An arginine projecting from an alanine-rich stretch of helix was the most distinctive residue of this site. It belonged to a flagellar basal-body/hook protein C-terminal domain-containing protein from Pirellulaceae. Every structure and outcome described here was computed, and none was measured.

The target sequence: MITPVNSVLASSINLNLNNYASASEKLADPQRSEDVDAVIKMKRSKQAAEAAMAAMARVNETAEHLLDIVV

The starting design, a 90-residue minibinder: SLERIIELYNRATDGIQAVIAAIKSGDPDDDESRRKLDDAEDDLDEIISLLEDLAAETEGDENMESVITALKAAFNEQFSIIAFLKDILD

Predicted starting complex, target first:
């Protein structure tokens, strides 16, 4: 079930996964494997994406349970 | 940090889901359920403070601003769910 909260979380996930992929691609180049800015961006993007995905999972779980008790 | 915020969010959600499960079983313990909802509300209050600190620490970081905004939305929904469940217990 998709809610407005899920939409905001999905947007954050997409942004951060795209940034993670871009940084990872730069670091796959042996000439650029020591790019500190890319390492930092990859780490922060991963952390942010993981947090948003965890929150989204719990939002979905709670919504499913709530539907069972609406009277 | 994000790790602490997610820890508290998970803990608050666990309490909320436990109350939902008790209601679904048809025999909720009102006092215990209210305590769990109050504890979840306290966790969410702590998250407010942590999110403000994180926003100040990461001003200008597009990745962090994105996730803070998303977590605030999830957090506000949890307050609404708590209020709804308290009404059911009455």
């Amino acid at each position: 079930m998709i809610t407005p909260v899920n939409s905001v979380l999905a947007s954050s996930i997409n942004l951060n996964l795209n940034n993670y992929a871009s940084a990872s691609e730069k670091l796959a180049d042996p000439q650029r494997s020591e790019d500190v800015d890319a390492v930092i961006k990859m780490k922060r993007s991963k952390q942010a994406a993981e947090a948003a995905m965890a929150a989204m999972a719990r939002v979905n779980e709670t919504a499913e349970h709530l539907l069972d008790i609406v009277v | 940090s994000l790790e602490r915020i997610i820890e508290l969010y998970n803990r608050a959600t666990d309490g909320i889901q436990a109350v939902i499960a008790a209601i679904k079983s048809g025999d909720p313990d009102d006092d215990e359920s209210r305590r769990k909802l109050d504890d979840a509300e306290d966790d969410l209050d702590e998250i407010i403070s942590l999110l403000e600190d994180l926003a100040a620490e990461t001003e200008g970081d597009e990745n962090m601003e994105s996730v803070i905004t998303a977590l605030k939305a999830a957090f506000n929904e949890q307050f609404s769910i708590i209020a709804f469940l308290k009404d059911i217990l009455d």

The binder met the target mainly with its first and third helices. Helix 1 ran from the target's Q47 and A51, past that arginine, R58, to D68 and I69. Helix 3 lay against the target's V5 to N19 stretch and also reached S45, A48, A52 and L66. Each step edited the running best, which at first was the starting design.

Step 1 made the edit E77->H in binder helix 3, where the glutamate had rested against the target's V5. If given this edit, the binder was predicted to bind about as before. The histidine kept V5 and also reached the target's V59, but the added contact brought no clear benefit, and the edit was not kept.

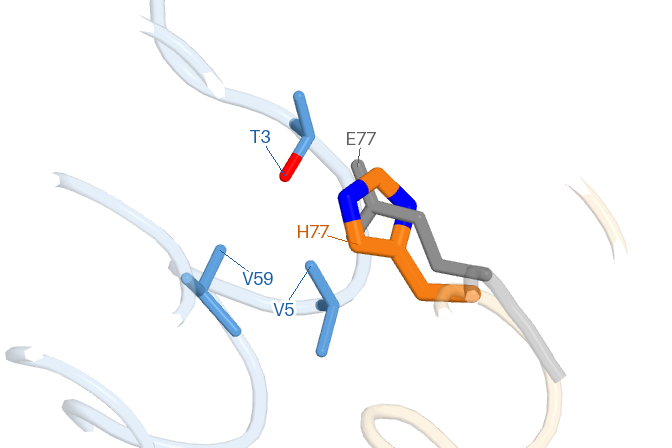
E77->H near the target's T3, V5 and V59, with the old side chain gray, the new one orange and target residues blue. In every panel, a dashed line is a polar contact in that particular model; only those that persist from model to model count as bonds in the text.

Step 2 tried I23->T in helix 1, where the isoleucine had touched the target's I69. In the model, the variant seemed to bind about as strongly as the running best, which stayed in place. The smaller, more polar threonine made no lasting contact, suggesting that this hydrophobic pairing at the edge of the site contributed little.

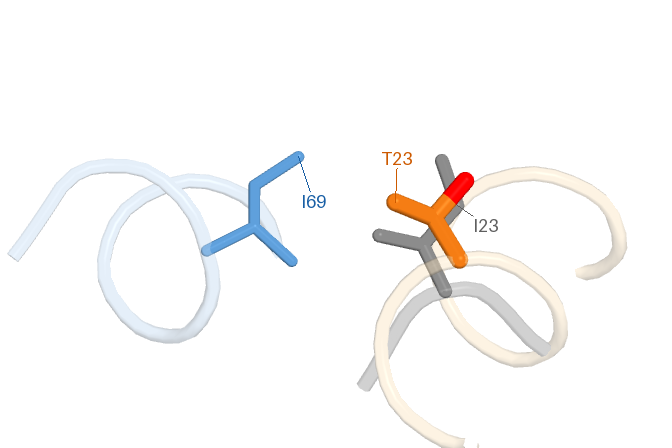
I23->T beside the target's I69.

Step 3 applied D14->Q to a helix 1 aspartate that had formed a salt bridge with the target's R58. With glutamine in place, the target was predicted to be engaged about as well as by the running best. The neutral side chain had no stable partner, and the binder's Q17 lost its hydrogen bond to the target's T62. The salt bridge appeared dispensable, perhaps because water competed for both charges. D14 was retained.

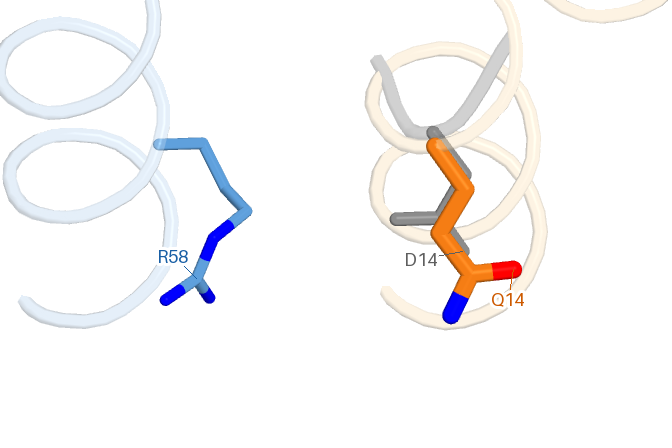
D14->Q beside the target's R58.

Step 4 combined Q17->Y, D61->S and S66->T. In helix 1, Q17 had hydrogen-bonded to the target's E61 and T62 and leaned on H65. The loop residue D61 had paired with the target's R44, and S66 in helix 3 had hydrogen-bonded to the target's S12. Carrying these edits, the binder was predicted to bind worse than the running best, and they were dropped. The tyrosine lay across the target's R58, E61, T62 and H65, bonding to T62 and the R58 backbone, while the threonine kept S12 and added L15. The serine only grazed R44, making the lost salt bridge a plausible cause, though no edit was isolated.

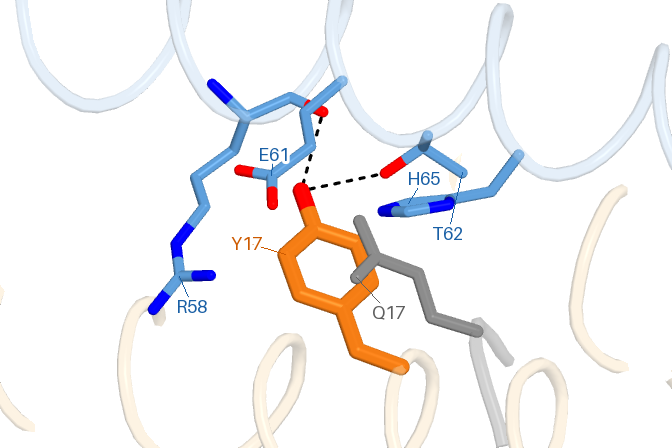
Q17->Y among the target's R58, E61, T62 and H65.

Step 5 returned to the helix 3 glutamate beside the target's V5 with E77->P. The edit was a predicted loss for binding and was discarded. The binder could no longer be placed reliably on the target. Since histidine had been tolerated here, the likely trouble was proline itself, which lacks the backbone hydrogen that a helix uses for bonding.

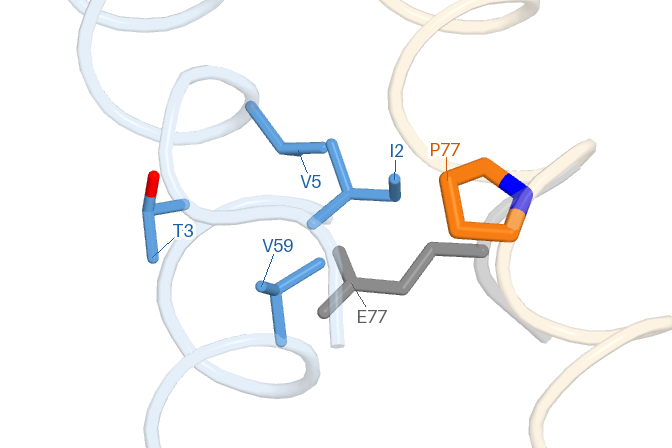
E77->P near the target's I2, T3, V5 and V59.

Step 6 tested I23->L at the helix 1 contact with the target's I69. If the binder was given leucine, it was expected to bind much the same. Leucine preserved the contact that threonine had lost, yet both matched the running best, again suggesting an undemanding position. Isoleucine stayed.

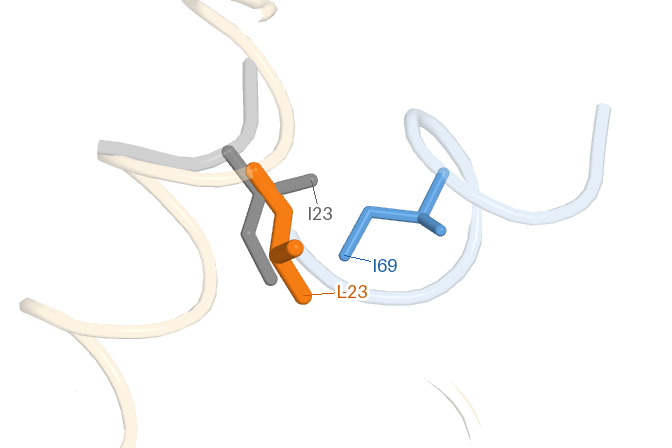
I23->L beside the target's I69.

Step 7 introduced Y9->H in helix 1, where the tyrosine had lain against the target's A55 and R58. The modelled variant seemed to bind about as strongly as the running best and was not adopted. Histidine held both contacts, so a smaller ring apparently sufficed. Elsewhere, the binder's I6 reached the target's A54, and the binder's S66 bonded to the target's N16.

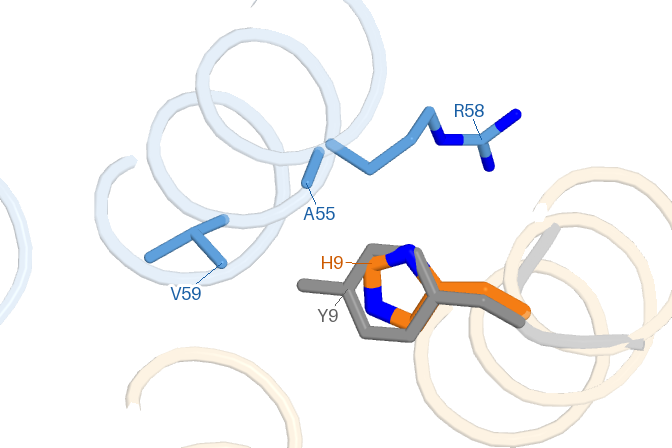
Y9->H near the target's A55, R58 and V59.

Step 8 made Q17->W, replacing the helix 1 glutamine that had met the target's E61, T62 and H65. With tryptophan in place, the computed engagement was about as good as that of the running best, which was unchanged. The ring covered those residues and R58, keeping a hydrogen bond to T62 but not E61, and the binder's N10 and T13 added interactions with R58. The broader packing may simply have offset the lost bond.

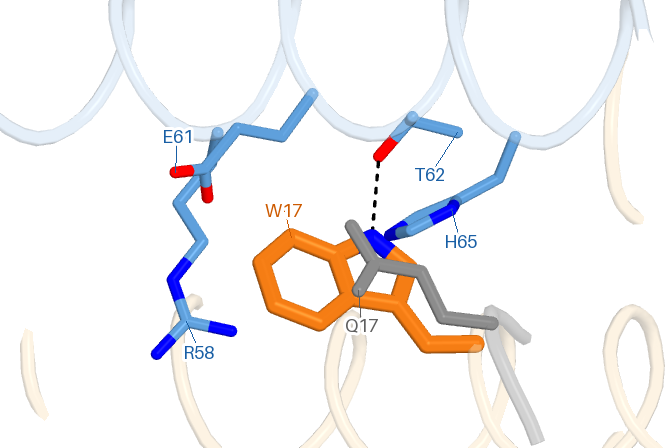
Q17->W among the target's R58, E61, T62 and H65.

Step 9 grouped Y9->H, D30->K and A73->L. Y9 had contacted the target's A55 and R58, D30 in helix 2 had no regular target partner, and A73 in helix 3 had just brushed the target's V5. Carrying all three, the binder was predicted to bind worse, and the set was rejected. No dependable binding arrangement emerged. Because Y9->H alone had been tolerated, suspicion fell on the other edits or the combination, with crowding by leucine one possibility.

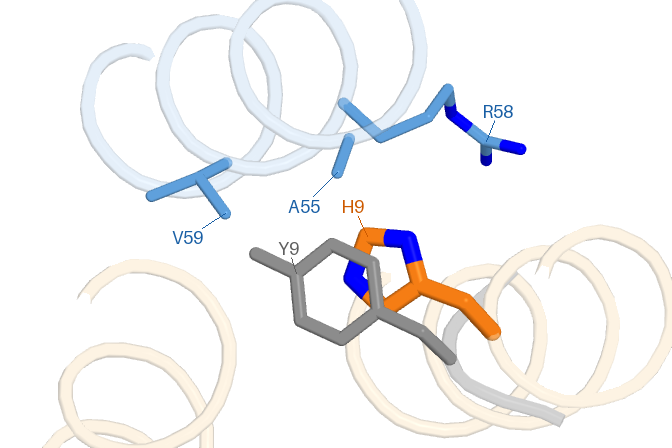
Y9->H, one edit of this step, near the target's A55, R58 and V59.

Step 10 made E62->K, S66->V and F84->Y, all in helix 3. The old residues had, respectively, touched the target's L15, hydrogen-bonded to its S12 and sat against its L66. The set was a predicted loss for binding and was left behind. Lysine made no lasting contact, valine touched the target's S12 and L15 without the hydrogen bond, and tyrosine reached V70 as well as L66. Losing the serine hydroxyl or reversing a charge could have been responsible, but the effects were not separable.

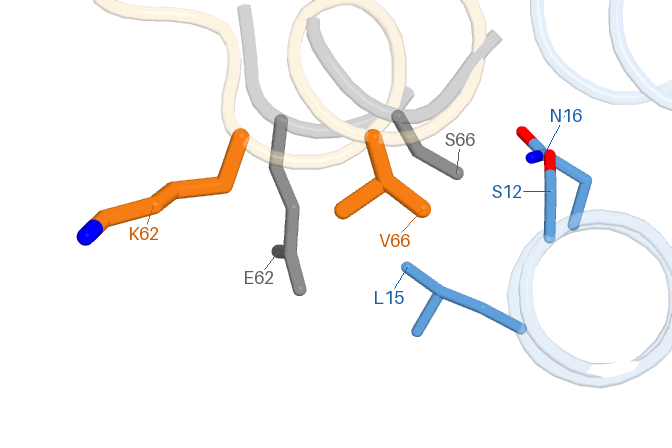
S66->V and E62->K near the target's S12, L15 and N16.

Step 11 tried N63->S near the start of helix 3, where the asparagine had pressed against the target's N16 and hydrogen-bonded to N19 and S45. With serine in place, the target was predicted to be engaged better, and this became the running best. Serine bonded to N16 and N19 while resting against S45. The shorter side chain probably fitted this polar junction between target helices more comfortably.

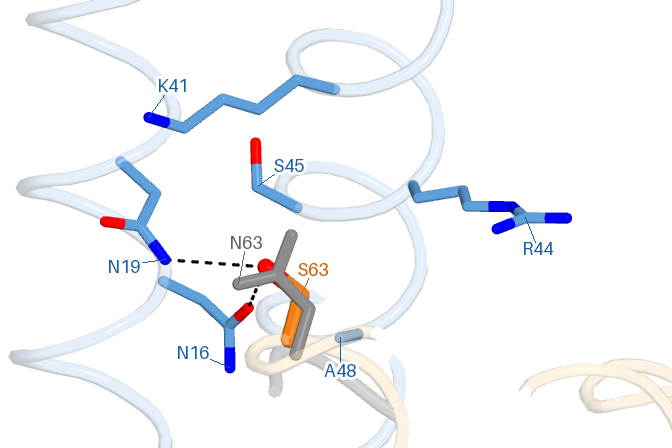
N63->S among the target's N16, N19, K41, R44, S45 and A48.

Step 12 combined D61->T, L85->Y and I88->L. D61 had formed the loop's salt bridge with the target's R44. Late in helix 3, L85 had skimmed the target's L66 and I69, and I88 had skimmed I69. Carrying these edits, the binder was predicted to bind far worse than the running best, and none was kept. Its placement was too uncertain for contacts to be read. As in step 4, D61 had been removed, although the bulky tyrosine might equally have disturbed packing.

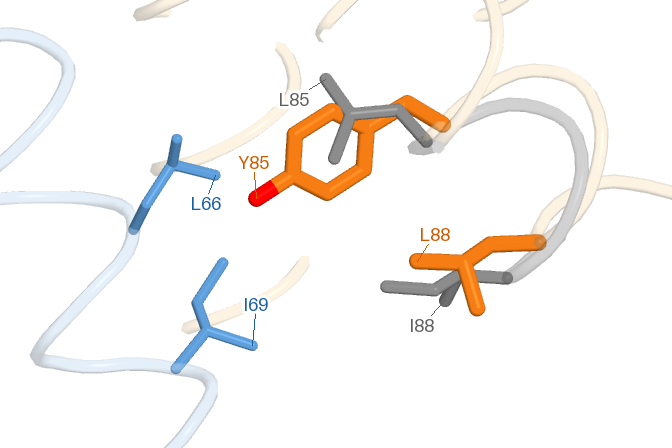
L85->Y and I88->L near the target's L66 and I69.

Step 13 applied F75->A to a helix 3 phenylalanine that had made no consistent contact with the target. The edit was a predicted gain for binding and joined N63->S in the running best. Alanine had no target partner either, though the binder's I6 now touched the target's A54. That contact had also appeared in step 7 without benefit, so the contacts did not explain the result. Removing the ring may have let the binder's helices settle differently.

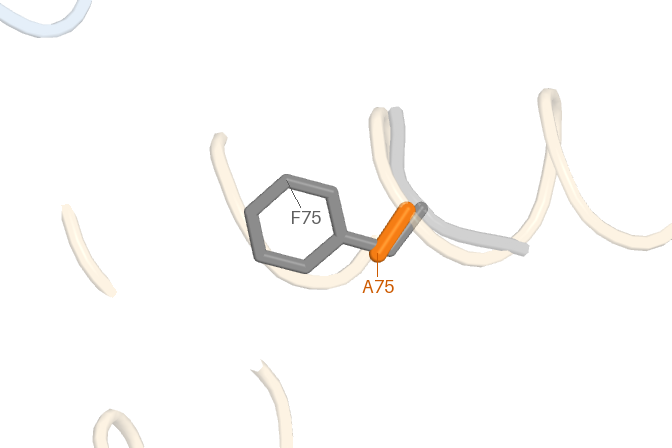
F75->A, with no target residue close enough to be drawn.

Step 14 brought together D30->K, E77->H and D90->S. E77 had touched the target's V5, while D30 in helix 2 and D90 at the binder's end had no steady partners on the target. If given all three, the binder was expected to bind better, and all were carried forward. Histidine again spanned the target's V5 and V59, and the other two stayed off the interface. E77->H alone had been neutral in the starting design, so no single edit could be credited. Removing three acidic side chains may have eased repulsion in this very acidic binder.

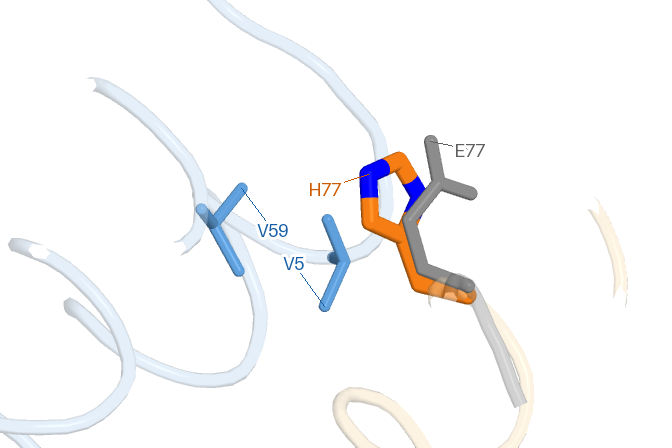
E77->H beside the target's V5 and V59.

Step 15 made A74->P in the middle of helix 3, where the alanine had only lightly met the target's V5 and A55. By prediction, the variant seemed to bind far less strongly than the running best, and it was dropped. Proline touched the target's V5 and L9, and other helix 3 contacts appeared, but the binder's Y9 lost the target's A55 and R58, and the binder's N10 lost its bond to R58. A distorted helix 3 probably shifted helix 1 away from the arginine.

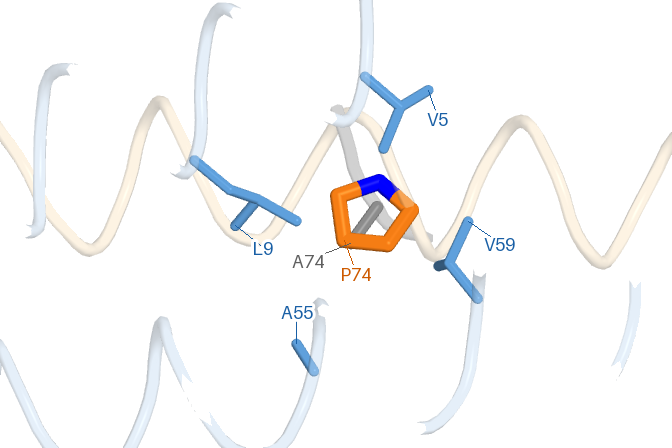
A74->P near the target's V5, L9, A55 and V59.

Step 16 tested K24->R in helix 1, where the lysine had formed a salt bridge with the target's D68 and lain against D68 and I69. With arginine in place, the target was predicted to be engaged about as well as before. The salt bridge survived and the I69 contact did not, suggesting that either positive side chain could serve. Lysine remained.

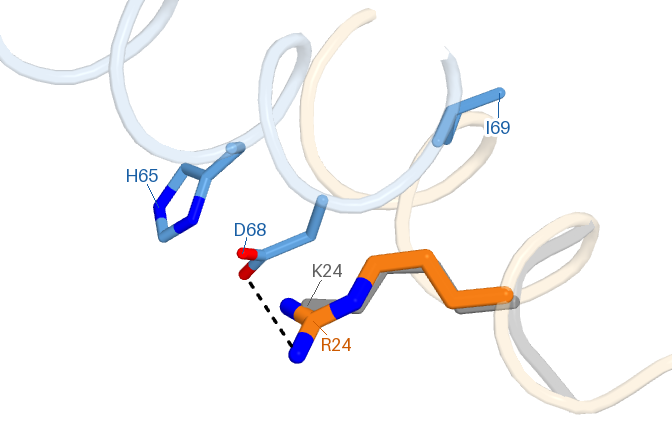
K24->R near the target's H65, D68 and I69.

Step 17 introduced L2->Y at the start of helix 1, where the leucine had nestled against the target's Q47 and A51. Carrying tyrosine, the binder was predicted to bind worse than the running best, so leucine stayed. The ring added the target's A48, and the binder's S63 and M64 gained contacts. However, the binder's D61 lost its salt bridge to the target's R44, and the binder's E62 lost the target's L15 and N19. The larger ring may have displaced the neighbouring loop.

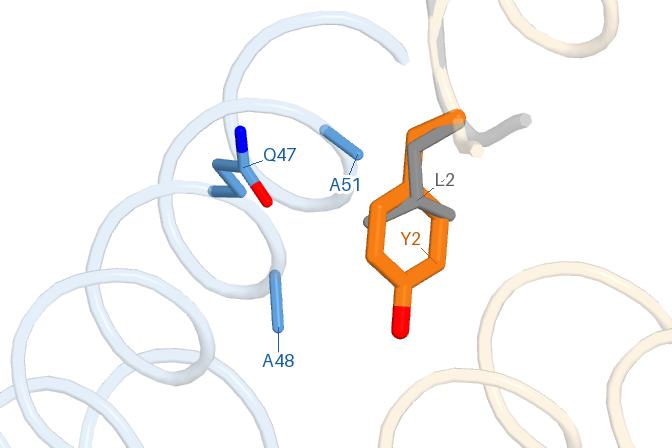
L2->Y near the target's Q47, A48 and A51.

The best design overall came from step 14 and carried D30->K, N63->S, F75->A, E77->H and D90->S. It was predicted to bind far better than the start, with a confidently modelled interface.

Its sequence: SLERIIELYNRATDGIQAVIAAIKSGDPDKDESRRKLDDAEDDLDEIISLLEDLAAETEGDESMESVITALKAAANHQFSIIAFLKDILS

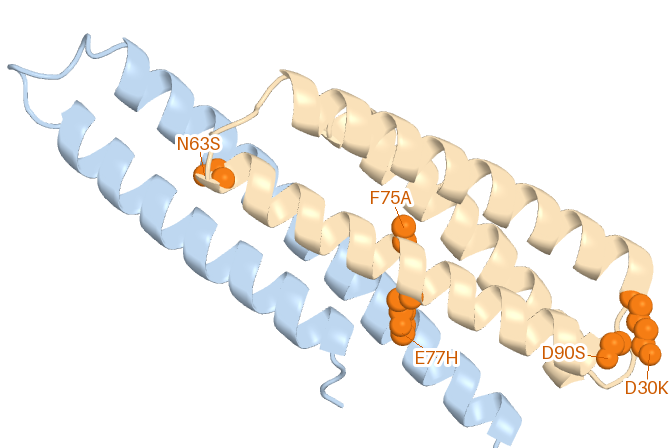
The final complex, with the target pale blue, the binder pale orange and the side chains that differ from the start as orange spheres.

The predictions favored a binder that covered the target's nonpolar patches with hydrophobic side chains: L2 and I6 at the target's A51, V67 at its A48, A70 at its V8 and L9, and I20, I81 and F84 around its L66. Most of these were never varied alone. The binder's Y9, N10, T13 and D14 surrounded the target's R58, although histidine served at position 9 and the charge at 14 was optional. Binder position 17 accepted glutamine or tryptophan, 23 accepted leucine or threonine, 24 took either lysine or arginine opposite the target's D68, and 77 took glutamate or histidine.

The clearest predicted preferences were for small side chains: serine at binder position 63, facing the target's N16 and N19, and alanine at 75, off the interface. More tentatively, the predictions favored an acid at 61 for the target's R44, a hydroxyl at 66 for its S12, and less negative charge overall. They disfavored proline within helix 3 and tyrosine at position 2, even where those side chains added contacts of their own.